Student: The target is nuclear transport factor 2 from Dictyostelium discoideum: MQSVDPQVVGVGKQFVEHYYGIFDSNRAGLTQIYQQQTTLTWEGKFLSGADAIVKHIVELPFQQTNRKINSIDCQQTYQPGIMITVTGTLIIDGEAKNQLKFVQVFNLASNNGSFLLINDFFRLVLD

The starting binder is an antibody Fv: VH: EVQLVQSGAEVKKPGESLKISCKASGYSFTSYWINWVRQMPGKGLEWMGRIYPGDSDTNYAGKFKDQVTISADKSISTAYLQWSSLKASDTAMYYCARHSYDSYGYFDYWGQGTLVTVSS VL: DIQMTQSPSSLSASVGDRVTITCRASQDIRNYLNWYQQKPGKAPKLLIYDASNLETGVPSRFSGSGSGTDFTFTISSLQPEDIATYYCQQYKNLPYTFGQGTKVEIK

Structure prediction before any mutation:
């Protein structure tokens, strides 16, 4: 049976839990995750560097978020690193009627025994 | 560190009401399902139901539907299991457990359990 | 509801023995099956998820295999601290269901 290395899946899932834990509790804390070399495309808007990325996220027009994660898919990359694709439903300000489907892609690069976030794509899935 | 801390043991009489609690810490409470699992004395594990605290979405196993109420108070990161009228057959250990992710139904963290004893 | 049947209900083995527990689902659950260990007086602990994946921090002597309806849990070399009841659990459909448990004891 072919499968992704369980250690790759474990690292990817741990990253997602950590990232959304911070995002959904205190978005300003994402300064711990975004690097100066990180790029984010948020709904088509390209942002480069931790300061620009975190400013954008903090200024989004909502107070609280949480999400129901539908899927997390992880694969090792040749850079090396881990590519992570997440699908789910974003719940804004605790309102069940304000549920938005989303996809997010994280690219983590291996660095000195740890992983750094290099690329991030966020998109609402309309329809 | 993820922790689920349950309320203490209860000794009750048939017909009394009861609400037991599961307080979560170390993670985003509103983003993970909380499940309730019953273990009757000397018996196996039975899934009772779950709640998603972010929007209060709930699911019950058929035998427990209308027998208990599962709820959550997100302001204090606490989930509850509640009976309006206890029966002797409700005597059991009750666990809360965190659902890993919505599409992955495995329980990665468990509370210590709450022993409920219902006797006349 | 998907019924989960474990075999055997109990077993007794010596330290160092290979222990095998089986779990059968009443319908195809693909690989949506988990294994838990419950030591006396303690909450259950996740050992294996998705039939064959070892949870972080779980010793490598534990393993799982199978798909569809027939699943196997193995302890390659039984240790004294492995005295426990082991449960399989499916998550293909709600309600989630557990096997009845297999009690493992030392001879």
């Amino acid at each position: 049976m072919q499968s992704v290395d369980p250690q790759v899946v474990g690292v990817g899932k741990q990253f997602v839990e950590h990232y959304y834990g911070i995002f959904d509790s205190n978005r300003a804390g994402l300064t711990q995750i975004y690097q100066q070399q990180t790029t984010l495309t948020w709904e088509g808007k390209f942002l480069s560097g931790a300061d620009a990325i975190v400013k954008h996220i903090v200024e989004l027009p909502f107070q609280q978020t949480n999400r129901k994660i539908n899927s997390i898919d992880c694969q090792q990359t040749y850079q090396p690193g881990i590519m992570i694709t997440v699908t789910g439903t974003l719940i804004i300000d605790g309102e069940a009627k304000n549920q938005l489907k989303f996809v997010q892609v994280f690219n983590l690069a291996s660095n000195n025994g740890s992983f750094l976030l290099i690329n991030d794509f966020f998109r609402l899935v309309l329809d | 560190e993820v922790q689920l801390v349950q309320s203490g043991a209860e000794v009750k009489k048939p017909g009394e009401s009861l609400k037991i609690s599961c307080k979560a810490s170390g993670y985003s409470f509103t983003s993970y399902w909380i499940n309730w699992v019953r273990q009757m004395p000397g018996k196996g594990l039975e899934w009772m139901g779950r709640i998603y605290p972010g929007d209060s979405d709930t699911n019950y196993a058929g035998k427990f539907k209308d027998q208990v109420t599962i709820s959550a108070d997100k302001s204090i990161s606490t989930a509850y299991l509640q009976w309006s009228s206890l029966k002797a057959s409700d005597t059991a250990m009750y666990y809360c457990a965190r659902h890993s992710y919505d599409s992955y139904g495995y329980f990665d963290y468990w509370g210590q359990g709450t022993l409920v004893t219902v006797s006349s | 509801d998907i019924q989960m049947t474990q075999s055997p209900s109990s077993l007794s083995a010596s330290v160092g023995d290979r222990v095998t527990i089986t779990c059968r689902a009443s319908q195809d659950i693909r690989n949506y099956l988990n294994w838990y260990q419950q030591k006396p007086g303690k909450a259950p602990k996740l050992l294996i998820y998705d039939a064959s994946n070892l949870e972080t921090g779980v010793p490598s002597r534990f393993s799982g295999s199978g798909s569809g309806t027939d699943f196997t849990f193995t302890i390659s070399s039984l240790q004294p601290e492995d005295i426990a009841t082991y449960y399989c659990q499916q998550y293909k459909n709600l309600p989630y269901t557990f096997g009845q448990g297999t009690k493992v004891e030392i001879k």

HC and LC mark its heavy and light chains, and numbering is sequential along each chain. How does it sit on the target?

Tutor: It has no reliable predicted placement. All structures and binding effects here are computed predictions and should not be taken as experimental findings.

Student: The start is our first parent, the design to beat, with no dependable contacts. Does HC S100Y/Y104S, in CDR-H3, damage the interface?

Tutor: No, predicted binding stays equally poor. Moving the aromatic ring along the loop gives no settled pose, so the parent stays.

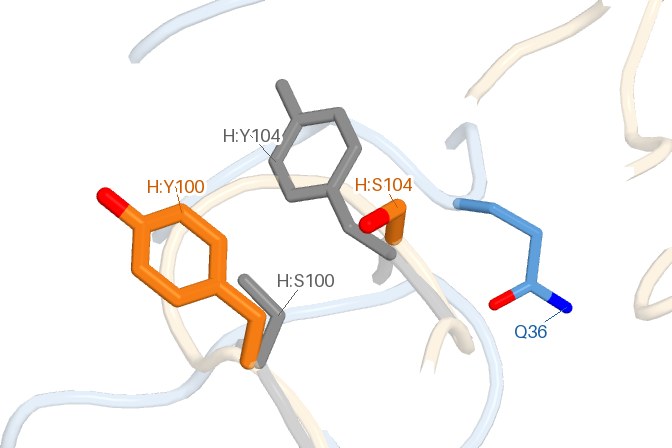
HC S100Y/Y104S is shown with target Q36 and the parent overlaid on the new pose, with old side chains gray, new ones orange and target residues blue. Each close-up shows one of several predicted models, with close polar atoms joined by dashes; the description keeps to bonds found in a majority of the models.

Student: HC T30, in CDR-H1, has no defined partner either. Where does HC T30H land relative to the parent?

Tutor: On par, in the prediction. With histidine the placement remains uncertain, and the mutation is dropped.

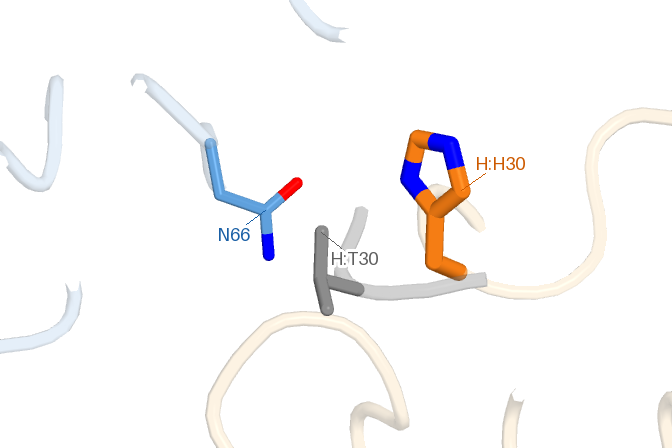
HC T30H is shown with target N66.

Student: HC Y104E replaces a CDR-H3 tyrosine that has no established contact. Does the binder become less sticky?

Tutor: No, it is predicted to become far stickier. A defined pose appears, with HC E104 forming a salt bridge to target K13, on a helix. Pairing these opposite charges plausibly helps position the loop. This mutant becomes the parent.

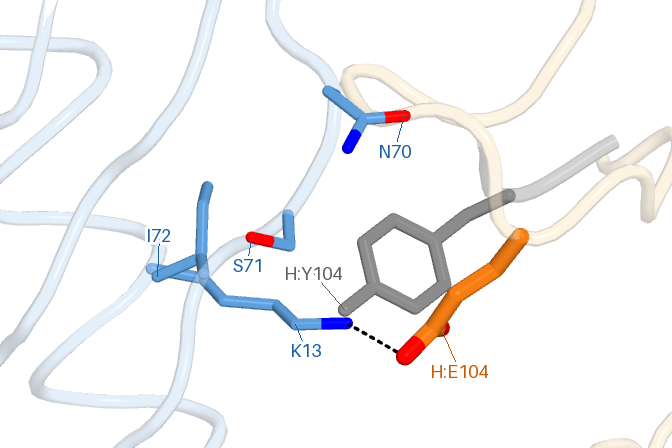
HC Y104E is shown with target K13, N70, S71 and I72.

Student: HC E104S/LC D50Y removes that bridging glutamate and changes a CDR-L2 aspartate with no lasting contact. Would it bind any differently?

Tutor: Yes, it is expected to bind more weakly, so the parent stays. Neither new residue engages the target. HC T30 loses its hydrogen bond to target N66, and HC Y52 and D55 leave target I91. New contacts, from HC G54 to target N66, HC D57 to target K68 and LC S52 to target M1, apparently do not compensate. Neither mutation can be blamed alone.

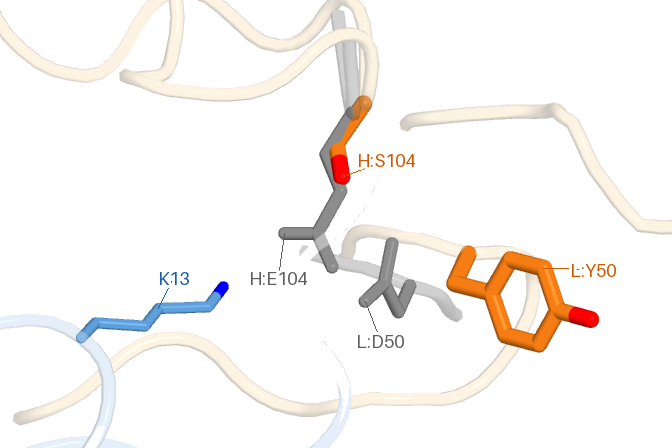
HC E104S/LC D50Y is shown with target K13.

Student: In CDR-H2, HC D55 pairs with target K68 and rests against target I91. HC S103 hydrogen-bonds to target I69 and N70, and HC E104 pairs with target K13. After HC D55E/S103L/E104W, does binding go down?

Tutor: Yes, predicted binding falls sharply, and no reliable pose remains. The longer acid may misplace its charge, leucine cannot make serine's side-chain hydrogen bonds, and tryptophan replaces a charge with bulk. Any of these could contribute. We keep the parent.

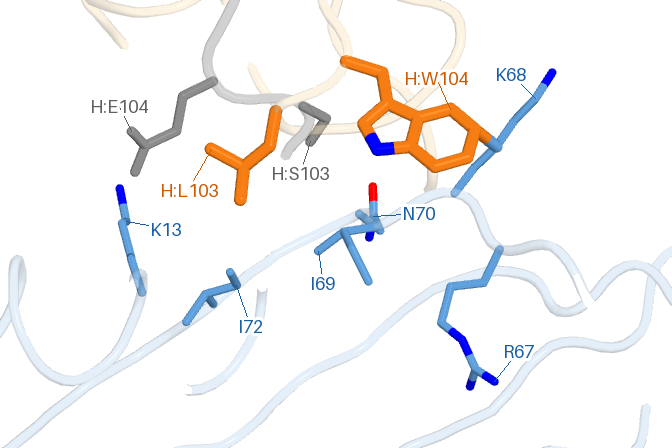
HC S103L/E104W is shown with target K13, R67, K68, I69, N70 and I72.

Student: HC E104S with LC K92Y/N93D gives up the bridge to target K13 and changes two CDR-L3 residues without stable contacts. Is it beneficial, detrimental or neutral?

Tutor: Neutral, as modelled, and the parent stays. None of the new residues holds a contact, and the same links to target N66 and I91 vanish as with HC E104S/LC D50Y. Those losses alone therefore cannot explain the earlier decline. Perhaps LC D50Y hurts, or these LC mutations compensate.

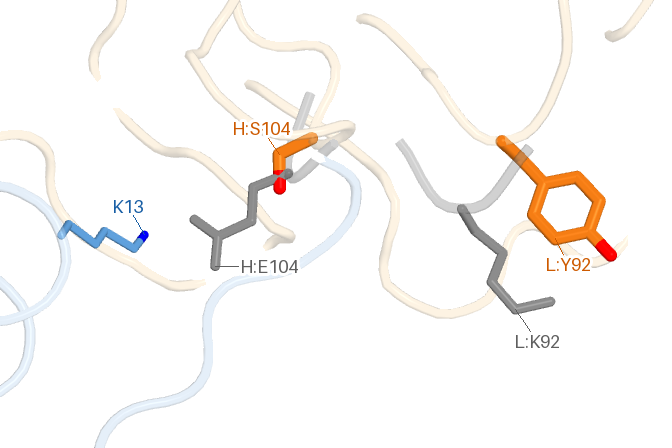
HC E104S/LC K92Y is shown with target K13.

Student: Consider HC S56R/E104T with LC N53Y/K92D/L94Y, spanning CDR-H2, H3, L2 and L3. Of the old residues, only HC E104 has a steady partner, target K13. Does this damage the interface?

Tutor: No, it is predicted to help slightly, and all five mutations pass into the new parent. HC T104 only grazes target K13, while LC Y53 lies against target P6. The others make no lasting contact. Aromatic rings stack well on proline, which may offset the lost salt bridge, but that contribution is not isolated.

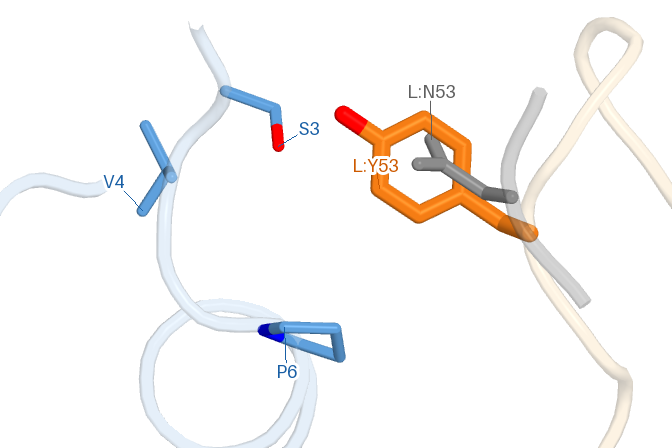
LC N53Y is shown with target S3, V4 and P6.

Student: HC Y52 hydrogen-bonds to the backbone of target R67 and leans on target K68 and I91. HC D57 pairs with target K68, and HC Y101 covers target V16, E17, I69 and I72. Where does HC Y52K/D57W/Y101R land?

Tutor: Far below the parent in predicted binding, so it is discarded. The pose becomes uncertain. Likely causes are the loss of both tyrosines' packing and, beside target K68, the removal of an acid and arrival of a positive charge. Their shares cannot be separated.

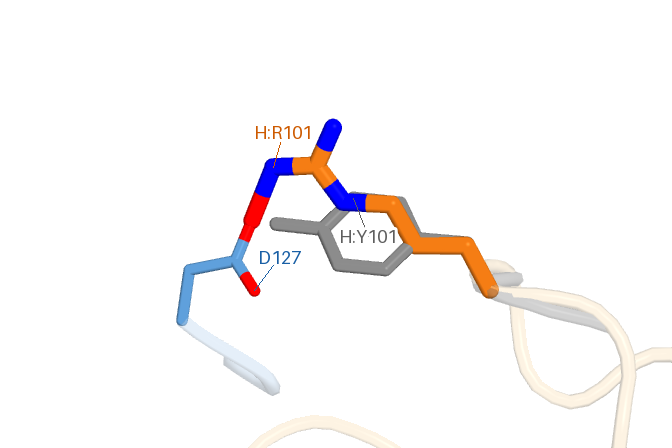
HC Y101R is shown with target D127, with the parent overlaid on the new pose.

Student: HC T104 only brushes target K13. With HC T104W, does the binder become less sticky?

Tutor: Yes, far less sticky in the prediction, and threonine stays. This mutation alone unsettles the pose. Since glutamate, serine and threonine can all be accommodated here, whereas designs with tyrosine or tryptophan lack a clear placement, a large ring probably does not fit.

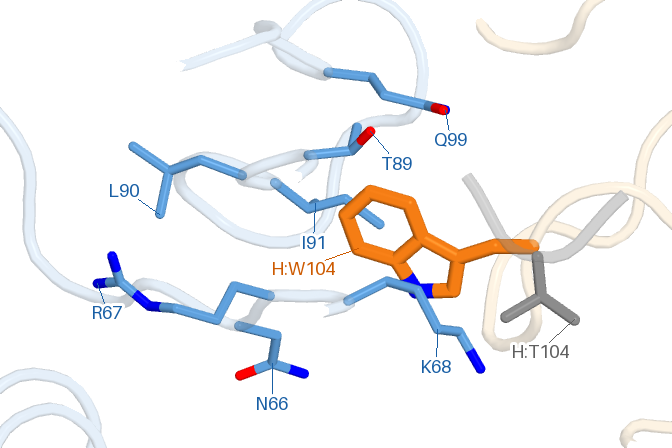
HC T104W is shown with target N66, R67, K68, I91 and Q99, with the parent overlaid on the new pose.

Student: HC S100 has no regular partner, HC Y101 covers target V16, E17, I69 and I72, and HC T104 skims target K13. Would HC S100Y/Y101D/T104S bind any differently?

Tutor: Yes, more weakly, as computed, so the parent stays. The pose shifts. HC Y100 takes over packing against target E17, I69 and I72, while HC D101 meets both isoleucines. HC S104 hydrogen-bonds to target K13, whose salt bridge passes from HC D102 to LC D50. The new ring may partly replace the old one, but aspartate is probably a poor match for that hydrophobic patch.

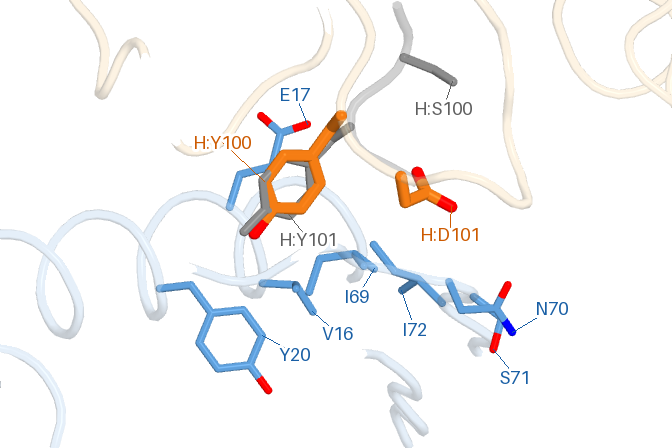
HC S100Y/Y101D is shown with target V16, E17, Y20, I69 and I72.

Student: What about HC S100Y alone, replacing that unengaged serine? Does binding go down?

Tutor: Yes, predicted binding drops steeply, and the mutation is rejected. No dependable pose survives. Tyrosines at HC 100 and 101 may compete for the same space, which would explain why the preceding mutant, lacking HC Y101, suffers less.

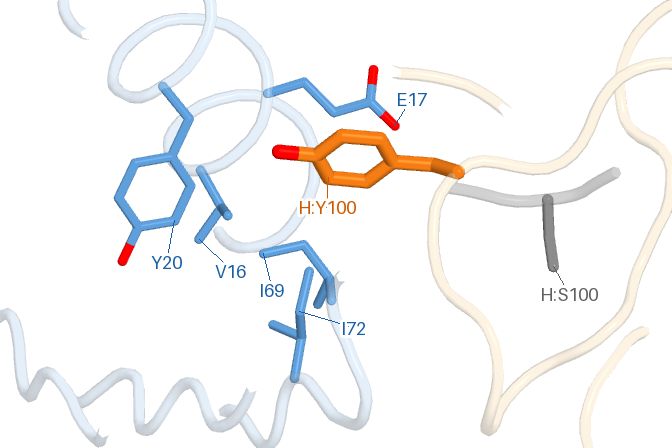
HC S100Y is shown with target V16, E17, Y20, I69 and I72.

Student: HC S28 and S31, in CDR-H1, make no persistent contacts. Which label fits HC S28R/S31N: beneficial, detrimental or neutral?

Tutor: Neutral, by prediction, so the parent is unchanged. HC R28 packs against target D24, forms a salt bridge with it and hydrogen-bonds to its backbone. HC N31 bonds to target N66, while HC S103 loses a hydrogen bond to target N70. Added contacts need not bring a net gain.

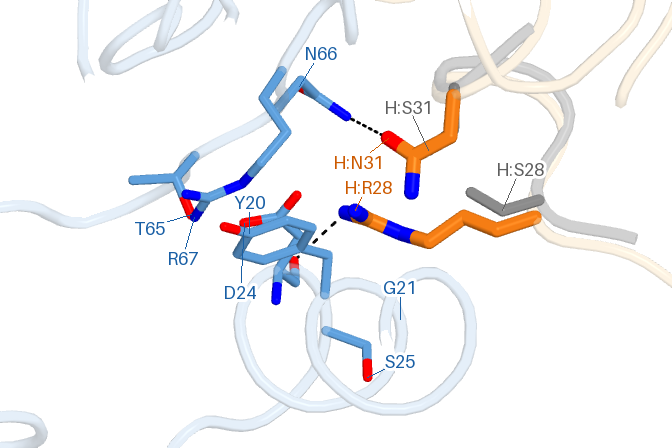
HC S28R/S31N is shown with target Y20, D24, T65, N66 and R67.

Student: Does HC S28R alone, at that same unpartnered serine, damage the interface?

Tutor: No, it is predicted to benefit binding, and this mutant becomes the parent. HC R28 lies against target D24 and hydrogen-bonds to the backbones of target D24 and T65. Arginine's reach and multiple donors probably let it link helix and strand. HC T30 and Y52 gain contacts with target N66, and HC D55 with target A96, although HC Y101 leaves target I72 and HC S103 loses some bonds to target N70. The comparison suggests that HC S31N cancels the arginine's benefit.

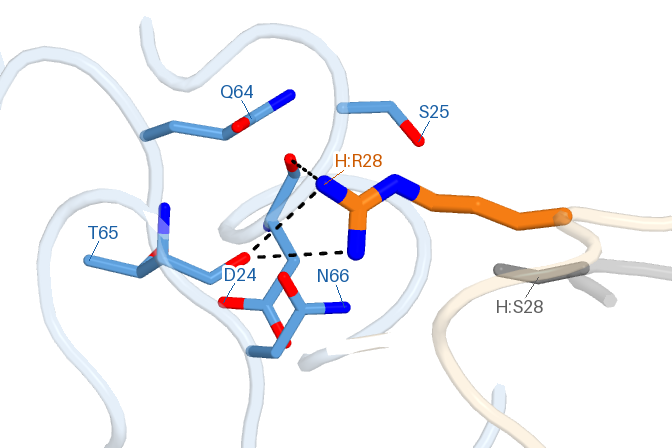
HC S28R is shown with target D24, S25, Q64, T65 and N66.

Student: Now HC S31 lightly touches target N66 and R67, and HC Y101 rests on target E17, Y20 and I69. Where does HC S31N/Y101D land?

Tutor: Far below the parent, as modelled, and it is set aside. The placement is no longer reliable. Aspartate removes the ring's packing and may repel target E17, though HC S31N could share the blame.

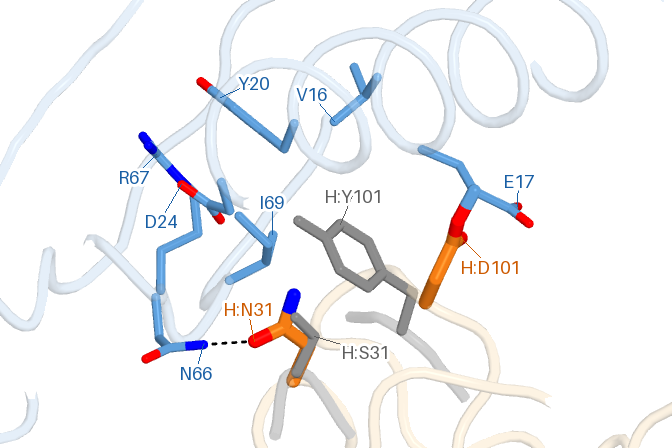
HC S31N/Y101D is shown with target E17, Y20, N66, R67 and I69.

Student: Which design is best overall?

Tutor: The one carrying HC S28R/S56R/Y104T and LC N53Y/K92D/L94Y. Its predicted binding is far better than the start's, with moderate confidence in the interface. Its sequence is: VH: EVQLVQSGAEVKKPGESLKISCKASGYRFTSYWINWVRQMPGKGLEWMGRIYPGDRDTNYAGKFKDQVTISADKSISTAYLQWSSLKASDTAMYYCARHSYDSTGYFDYWGQGTLVTVSS VL: DIQMTQSPSSLSASVGDRVTITCRASQDIRNYLNWYQQKPGKAPKLLIYDASYLETGVPSRFSGSGSGTDFTFTISSLQPEDIATYYCQQYDNYPYTFGQGTKVEIK

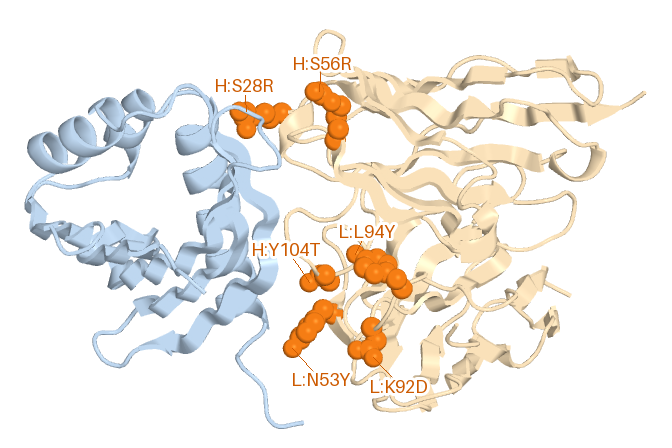
The final complex is shown with the target pale blue, the binder pale orange and side chains that differ from the start as orange spheres.

Student: What does this target want from a binder?

Tutor: The predictions favor a mostly heavy-chain interface spanning a helix and the strand around target K68. Acids meet the lysines: HC D55 and D57 at target K68, and HC D102 at target K13. Aromatics supply packing: HC W33 and Y52 against target K68, HC Y52 also against target I91, and HC Y101 across target E17, Y20 and I69. LC Y53 on target P6 may add a little.

They also favor small polar residues along the strand, with HC T30 bonding to target N66 and HC S103 to target I69 and N70, and an arginine at HC 28 reaching the backbones of target D24 and T65. HC 104 suits glutamate or a small polar residue, so its salt bridge appears optional.

They disfavor large rings at HC 104, a tyrosine at HC 100 beside HC Y101, and HC S31N alongside HC R28. Judging only from combined mutations, they also argue against placing a charge at HC 101 or disturbing the acids and tyrosine around target K68.